Mutating a nanobody against Chlamydiales HPr

This site posed the problem of covering greasy helical surface without mishandling the charges beside it. On the target, the phosphocarrier protein HPr from Chlamydiales, leucine, phenylalanine and valine side chains lay among lysines and acidic residues, which are costly to strip of water unless given a polar partner.

Target sequence: MKKFSFAVTVTSPQGLHTRPATFIVKLLKGFSSTVTFTFNGETVNAKSVMNILLLAADQNSKIEVTVEGSDADLLKESLIKVFEQGFMERCNGG

Starting nanobody: QVQLVESGGGLVQPGGSLRLSCAASGFPSSLVLMGWFRQDPGKEREFVAALLVQLGATAYADSVKGRFTISRDNAKNTLYLQMNNPKPEDTAVYYCARTRPGQLSRAASVFAYWGQGTQVTVSS

Structure prediction before any mutation:
């Protein structure tokens, strides 16, 4: 079992709205690891669109991510790429 | 229908290099992993490396980190495993594999499509 804690930054001008939240959940549900997002003292299970939307994370928000499980390393790399490569801003479905 | 065909296996000296290829017949538009597993006689299949096709994210087994590199040629629908500085313990049958859409765990049990395997032998 592997456990990682790391941060990602919301770069989308509209924040973590429905389109990026839906893509993030689709990605995260593919992994067996548990994953939480923490923002402004609120920690949520990130495998729920409603939970991500409830964070109300606007542009430039830093979200703390905690992942734990056998595939946590790939989950971490995948989530970082989503946030760093601007997939959040365009929500380019694959 | 998904078909995976490995090639490039063979005999290699320790410290040399070998490149495995996996030709795929088709890709879905959804999130999938493609990866490499290996199996010694009498053992279960062992994860080697995986690539999330849509994002390019990669993961490696600790035993191969820094020595093996997974990559893909999008134009050819071909997955590669570059094996640098192989060791005798890398001797195994290497399998190319792919998950069903939406399954991104590295566990062998979630990979639905497998090639027939290619033998890699690292001599001493």
């Amino acid at each position: 079992m592997k456990k990682f804690s790391f941060a990602v930054t919301v770069t989308s001008p509209q924040g973590l709205h429905t389109r990026p939240a839906t893509f993030i959940v689709k990605l995260l549900k593919g992994f067996s690891s548990t994953v939480t997002f923490t923002f402004n003292g609120e920690t949520v299970n990130a495998k729920s669109v409603m939970n991500i939307l409830l964070l109300a994370a606007d542009q430039n928000s830093k979200i703390e991510v905690t992942v734990e499980g056998s595939d946590a390393d790939l989950l971490k790399e995948s989530l970082i790429k989503v946030f760093e490569q601007g997939f959040m801003e365009r929500c380019n479905g694959g | 229908q998904v078909q995976l065909v490995e090639s490039g296996g063979g005999l290699v000296q320790p410290g040399g290099s070998l490149r495995l290829s996996c030709a795929a017949s088709g890709f879905p538009s959804s999130l999938v992993l493609m990866g490499w597993f290996r199996q010694d006689p009498g053992k279960e299949r062992e994860f080697v490396a995986a690539l999330l096709v849509q994002l390019g994210a990669t993961a490696y087994a600790d035993s191969v980190k820094g020595r093996f590199t997974i990559s893909r040629d999008n134009a050819k629908n071909t997955l590669y495993l570059q094996m640098n500085n192989p060791k005798p313990e890398d001797t195994a049958v290497y399998y190319c594999a792919r998950t069903r859409p939406g399954q991104l765990s590295r566990a062998a049990s979630v990979f639905a499509y497998w090639g027939q395997g290619t033998q890699v032998t690292v001599s001493s």

Residues were numbered sequentially along each chain, without an antibody numbering scheme. Every structure and binding effect here was a computed estimate that only experiments could confirm. Each step mutated the best design so far, called the parent sequence, and was compared with it.

Step 1. Relative to the parent sequence, L55S was predicted to strongly disfavor complex formation. In the binder's CDR2, L55 had rested against target L27, S78 and V82, whereas the serine variant could not be placed reliably. A small polar side chain probably left this largely nonpolar patch uncovered.

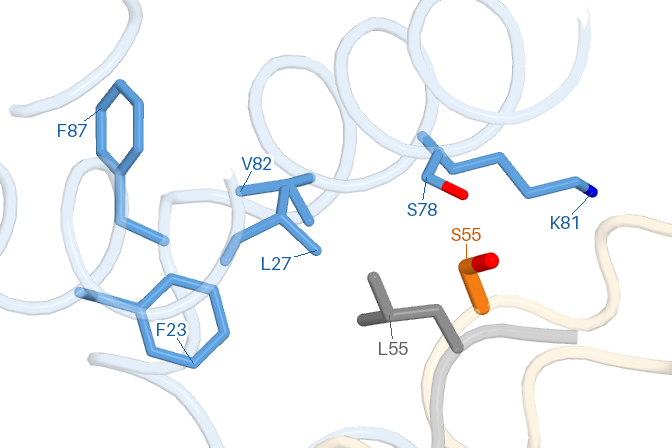
Close-up of L55S near target L27, S78 and V82, with the old side chain gray, the new one orange and target residues blue. Each close-up shows one of several predicted models, with close polar atoms joined by dashes; the text goes by what most predictions agree on, which may be fewer bonds.

Step 2. Logged A57V, with predicted affinity maintained. In CDR2, valine kept alanine's contacts with target E77, S78 and K81 and also reached L74, while the backbone of binder L55 gained a hydrogen bond to K81. These additions brought no clear benefit, so A57 stayed.

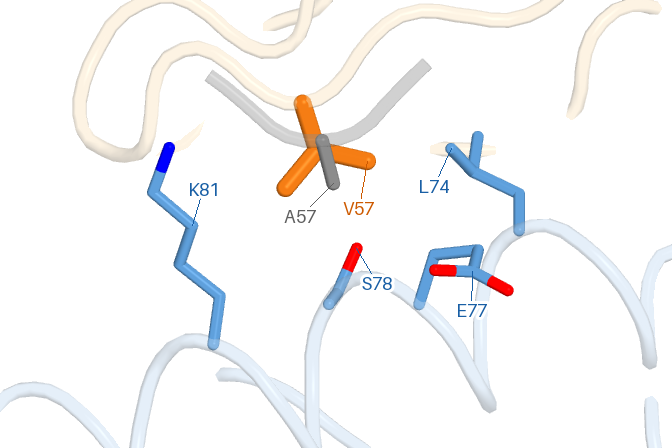
A57V beside target L74, E77, S78 and K81.

Step 3. The L55P variant was modelled as a severely impaired binder. Proline touched target S78, K81 and V82 but gave up leucine's contact with L27. Its short ring may have covered the patch poorly, and it may also have strained the loop.

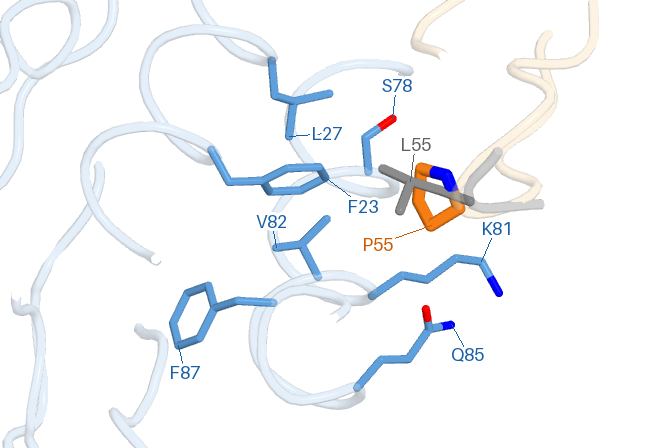
L55P with target L27, S78, K81 and V82.

Step 4. L52D, in CDR2, disfavored binding in the prediction. Leucine had only grazed target L27, F31 and S78. Aspartate stayed loosely near L27 and S78, and binder L55 picked up target F23. The likely cost was a charge placed in nonpolar surroundings without a partner.

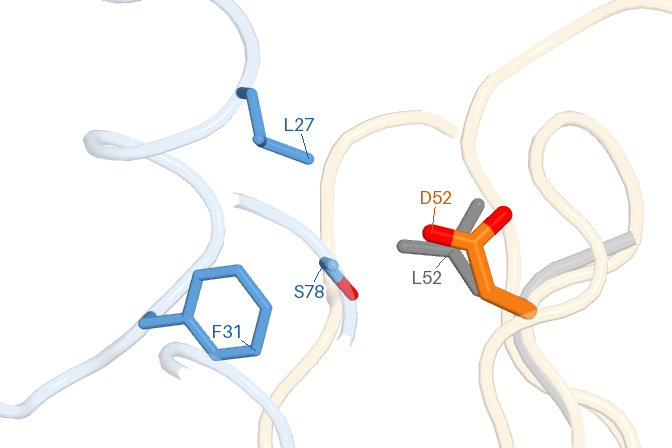
L52D near target L27, F31 and S78.

Step 5. Compared with the parent sequence, S105G seemed to leave predicted complex formation unaffected. In CDR3, serine's backbone hydrogen bond with target G30 gave way to faint contact with G30 and D71. A new salt bridge from binder D62 to target K2 may have compensated. S105 was retained.

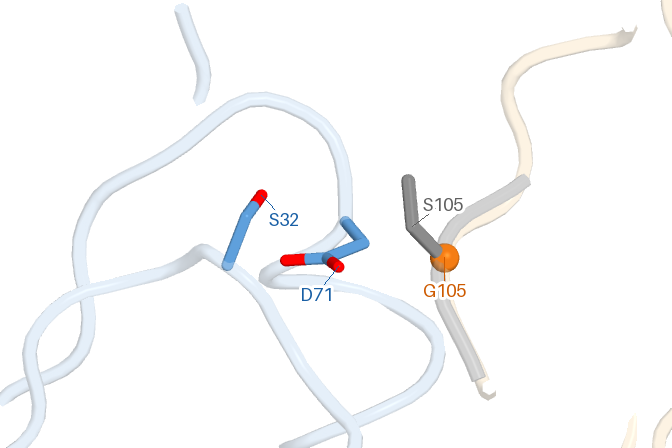
S105G near target S32 and D71.

Step 6. Logged L33F with G56R, and computed affinity worsened sharply. In CDR1, L33 had leaned on target L74, while CDR2's G56 had skimmed target K81. No dependable complex emerged. The ring might have crowded L74, or arginine might have repelled K81, but the two effects could not be separated.

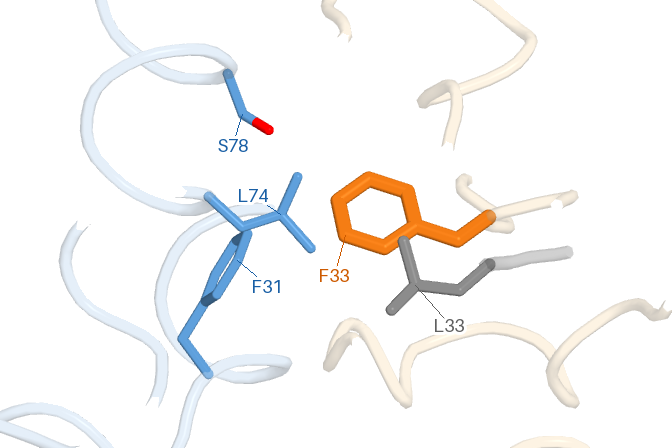
L33F with target F31, L74 and S78.

Step 7. The predicted verdict on L52Y was a badly impaired binder. Leucine's light contact with target L27, F31 and S78 might have suggested spare room, yet the tyrosine variant found no convincing placement. Together with L52D, this implied a preference for a nonpolar side chain of moderate size.

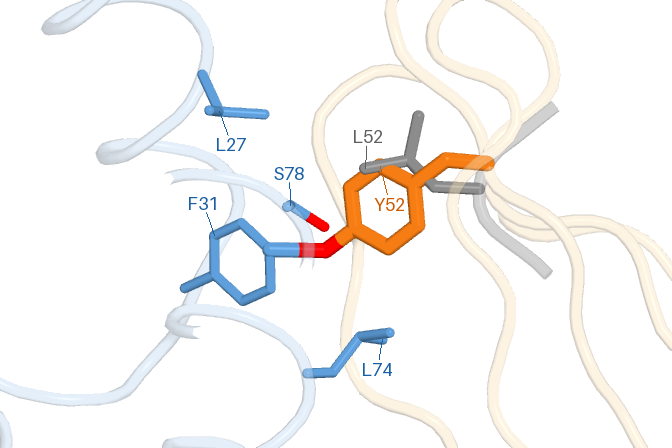
L52Y among target L27, F31, L74 and S78.

Step 8. A57R was computed to disfavor binding heavily. Alanine had sat against target E77, S78 and K81. Although arginine could in principle pair with E77, the variant's position on the target was uncertain. A spot that accepted valine apparently could not take a long, charged side chain.

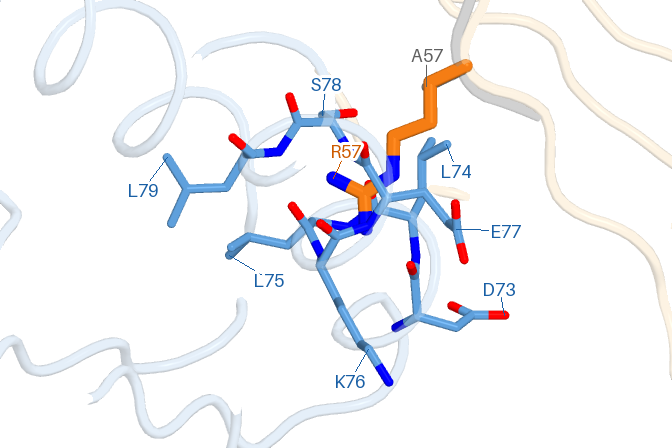
A57R laid onto the earlier design's pose, beside target L74, E77 and S78.

Step 9. Relative to the parent sequence, L55F appeared to disfavor the modelled complex, though less than serine or proline had. The ring met target F23 and V82 but lost leucine's contacts with L27 and S78. Shape therefore seemed to matter here along with hydrophobicity.

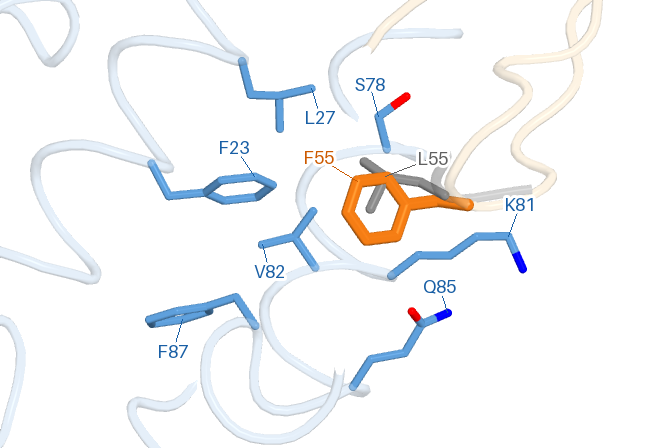
L55F with target F23, L27, S78 and V82.

Step 10. Logged G102F with Q103R, both in CDR3, and expected affinity worsened. Glycine had brushed target K29 and G30, whereas phenylalanine settled against target K26, which binder L31 no longer touched. Arginine, like glutamine, hardly met G30. The ring may have merely displaced an existing contact, but neither mutation was isolated.

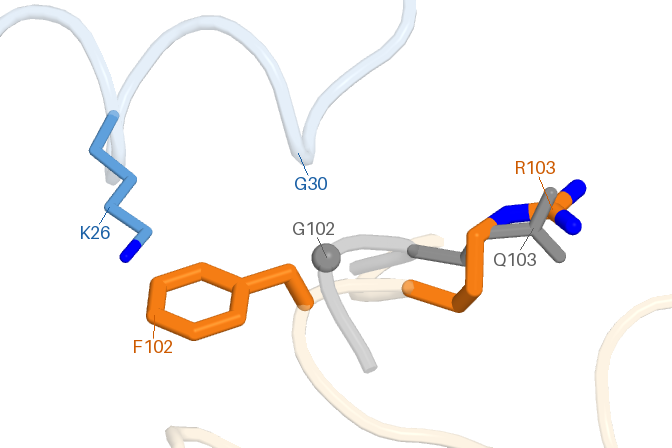
G102F and Q103R near target K26 and G30.

Step 11. The variant carrying A59E and L104G was predicted to be a much poorer binder. In CDR2, A59 had touched target L74. In CDR3, L104 had covered target G30 and F31 and formed a backbone hydrogen bond with G30. The variant had no trustworthy binding geometry, and either a charge beside L74 or the loss of the leucine could have been responsible.

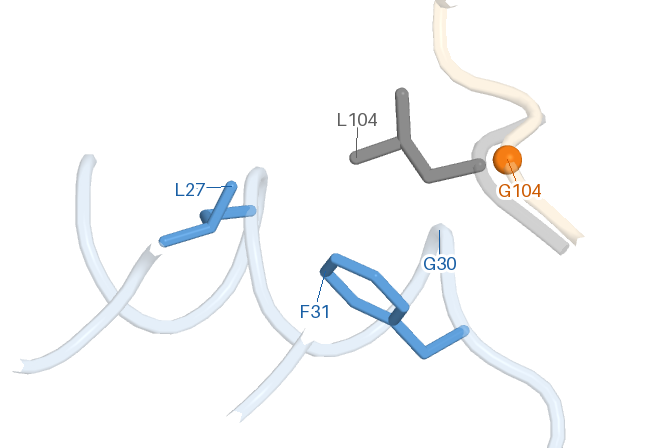
L104G laid onto the earlier design's pose, with target L27, G30 and F31.

Step 12. L33I with T58A favored binding in the model, and this variant became the parent sequence. Isoleucine kept the contact with target L74, and CDR2 position 58 remained marginal to target L74 and E77. Binder L31 lost target K26, and binder A57 lost target K81. The contacts did not explain the gain or assign it to either mutation.

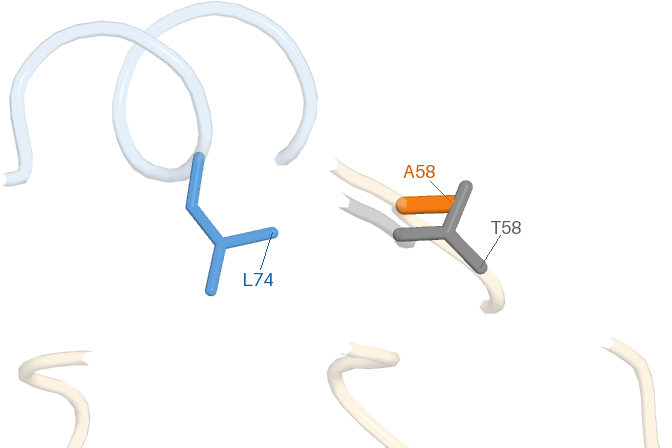
T58A near target L74.

Step 13. Against the parent sequence, R106Y was predicted to favor complex formation, and it was carried forward. In CDR3, arginine had formed a salt bridge with target D73 but sat near the like charge of target K2. Tyrosine hydrogen-bonded to K2, D73 and the backbone of S70, and lay against D71, D73 and L74. Binder S105 gained a hydrogen bond to D71, and binder A57 regained K81. A neutral ring whose hydroxyl can both donate and accept hydrogen bonds plausibly suited these mixed charges better.

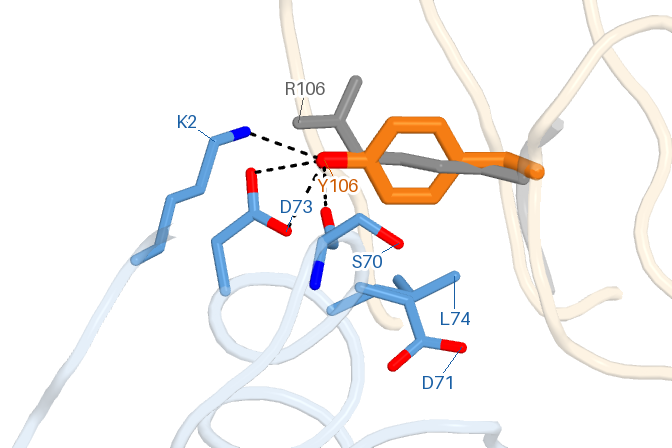
R106Y among target K2, S70, D71, D73 and L74.

Step 14. Logged G56L, with computed affinity maintained. Leucine, like glycine, made only glancing contact with target K81, so the added nonpolar surface seemingly found little to cover. G56 stayed.

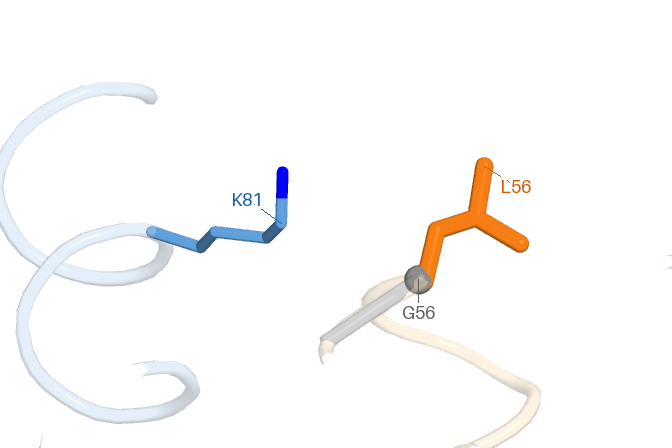
G56L beside target K81.

Step 15. The G56D and L104I variant was modelled as a greatly impaired binder. G56 had bordered target K81, and L104 had nestled against target L27, G30 and F31 while keeping its backbone bond to G30. No reliable complex was found, despite the chance for aspartate to pair with K81. Isoleucine's branching near the backbone may have disturbed CDR3, but the aspartate could equally have been the cause.

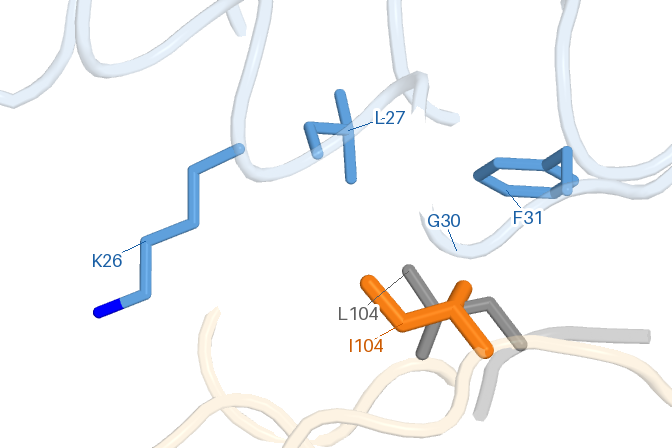
L104I with target K26, L27, G30 and F31.

Step 16. I33V, in CDR1, favored predicted binding and joined the parent sequence. Valine still touched target L74, and binder L55 gained contact with target F87. Trimming a methyl group perhaps let the neighboring loops settle more closely onto the target.

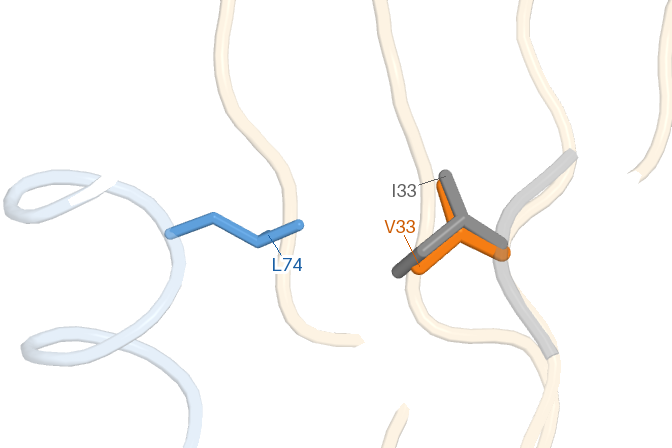
I33V against target L74.

Step 17. Relative to the parent sequence, L104P with Y106H was expected to strongly disfavor complex formation. Proline still met target L27, G30 and F31, but binder positions 104 and 105 both lost their backbone hydrogen bonds with G30. Histidine touched target D71 and L74 without tyrosine's bonds to K2, S70 and D73. Binder L55 also lost target F87, and binder K65 approached the like-charged target K2. The missing hydrogen bonds probably mattered, though each mutation's share was unknown.

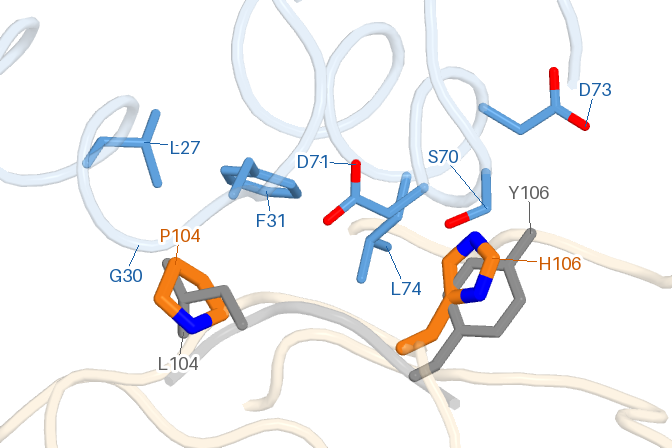
L104P and Y106H with target G30, F31, D71, D73 and L74.

Step 18. Logged A57R with Y106R, and predicted affinity worsened greatly. The mutations replaced the alanine against target E77, S78 and K81 and the tyrosine bonded to target K2, S70 and D73, and the variant could not be positioned with confidence. Arginine had fared worse at each position separately, in steps 8 and 13, so both probably contributed.

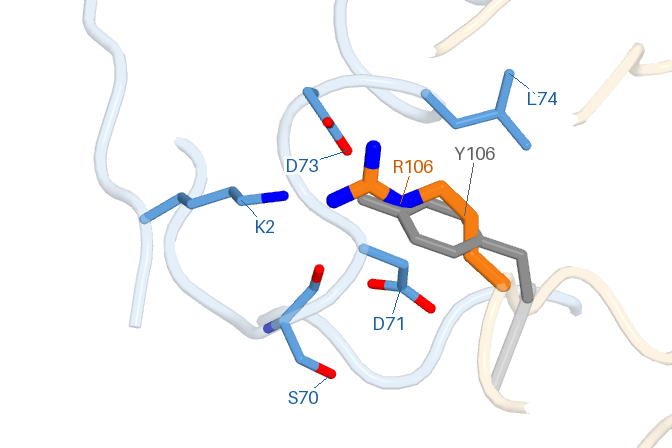
Y106R laid onto the earlier design's pose, near target K2, D71 and D73.

Step 19. The variant with A58T and Q103R was computed to be an equivalent binder and was not kept. Binder position 58 still only skirted target L74 and E77, and position 103 scarcely reached target G30. Unless the two effects cancelled, this hinted that L33I had driven the gain in step 12 and G102F the loss in step 10.

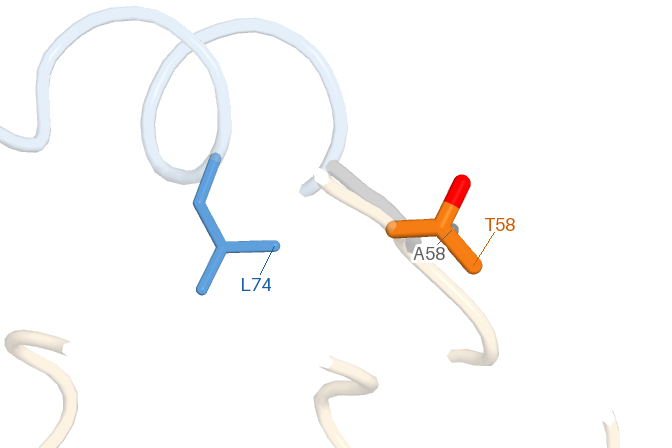
A58T near target L74.

The best design overall came from step 16 and carried L33V, T58A and R106Y. It was predicted to bind far better than the starting nanobody, with a confidently modelled interface.

Final sequence: QVQLVESGGGLVQPGGSLRLSCAASGFPSSLVVMGWFRQDPGKEREFVAALLVQLGAAAYADSVKGRFTISRDNAKNTLYLQMNNPKPEDTAVYYCARTRPGQLSYAASVFAYWGQGTQVTVSS

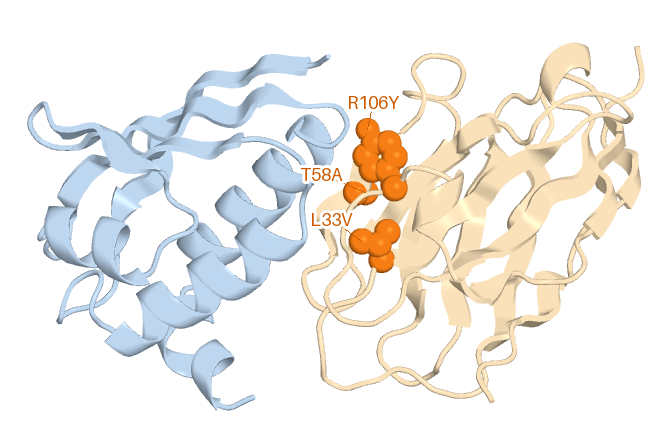
The whole final complex, with the target pale blue, the binder pale orange and side chains that differ from the start as orange spheres.

For this target, the predictions favored compact aliphatic side chains over the helices. Binder V33 and A59 met target L74, L31 met target L27, and L55 covered target S78, V82 and F87. Leucine outperformed every replacement tried at 52 and 55, while position 57, against target E77, S78 and K81, accepted alanine or valine. In CDR3, L104 covered target L27, G30 and F31, and with S105 it formed backbone hydrogen bonds to G30. Every variant that replaced L104 fared far worse, though each carried a second mutation. At 106, the models preferred tyrosine, a neutral aromatic able to hydrogen-bond to both target K2 and D73.

The predictions argued against charge or a bulky ring at binder position 52, against serine, proline or phenylalanine at 55, and against arginine at 57 or 106. They favored a close fit in the nonpolar center and uncharged hydrogen-bonding groups where the target's opposite charges lay together.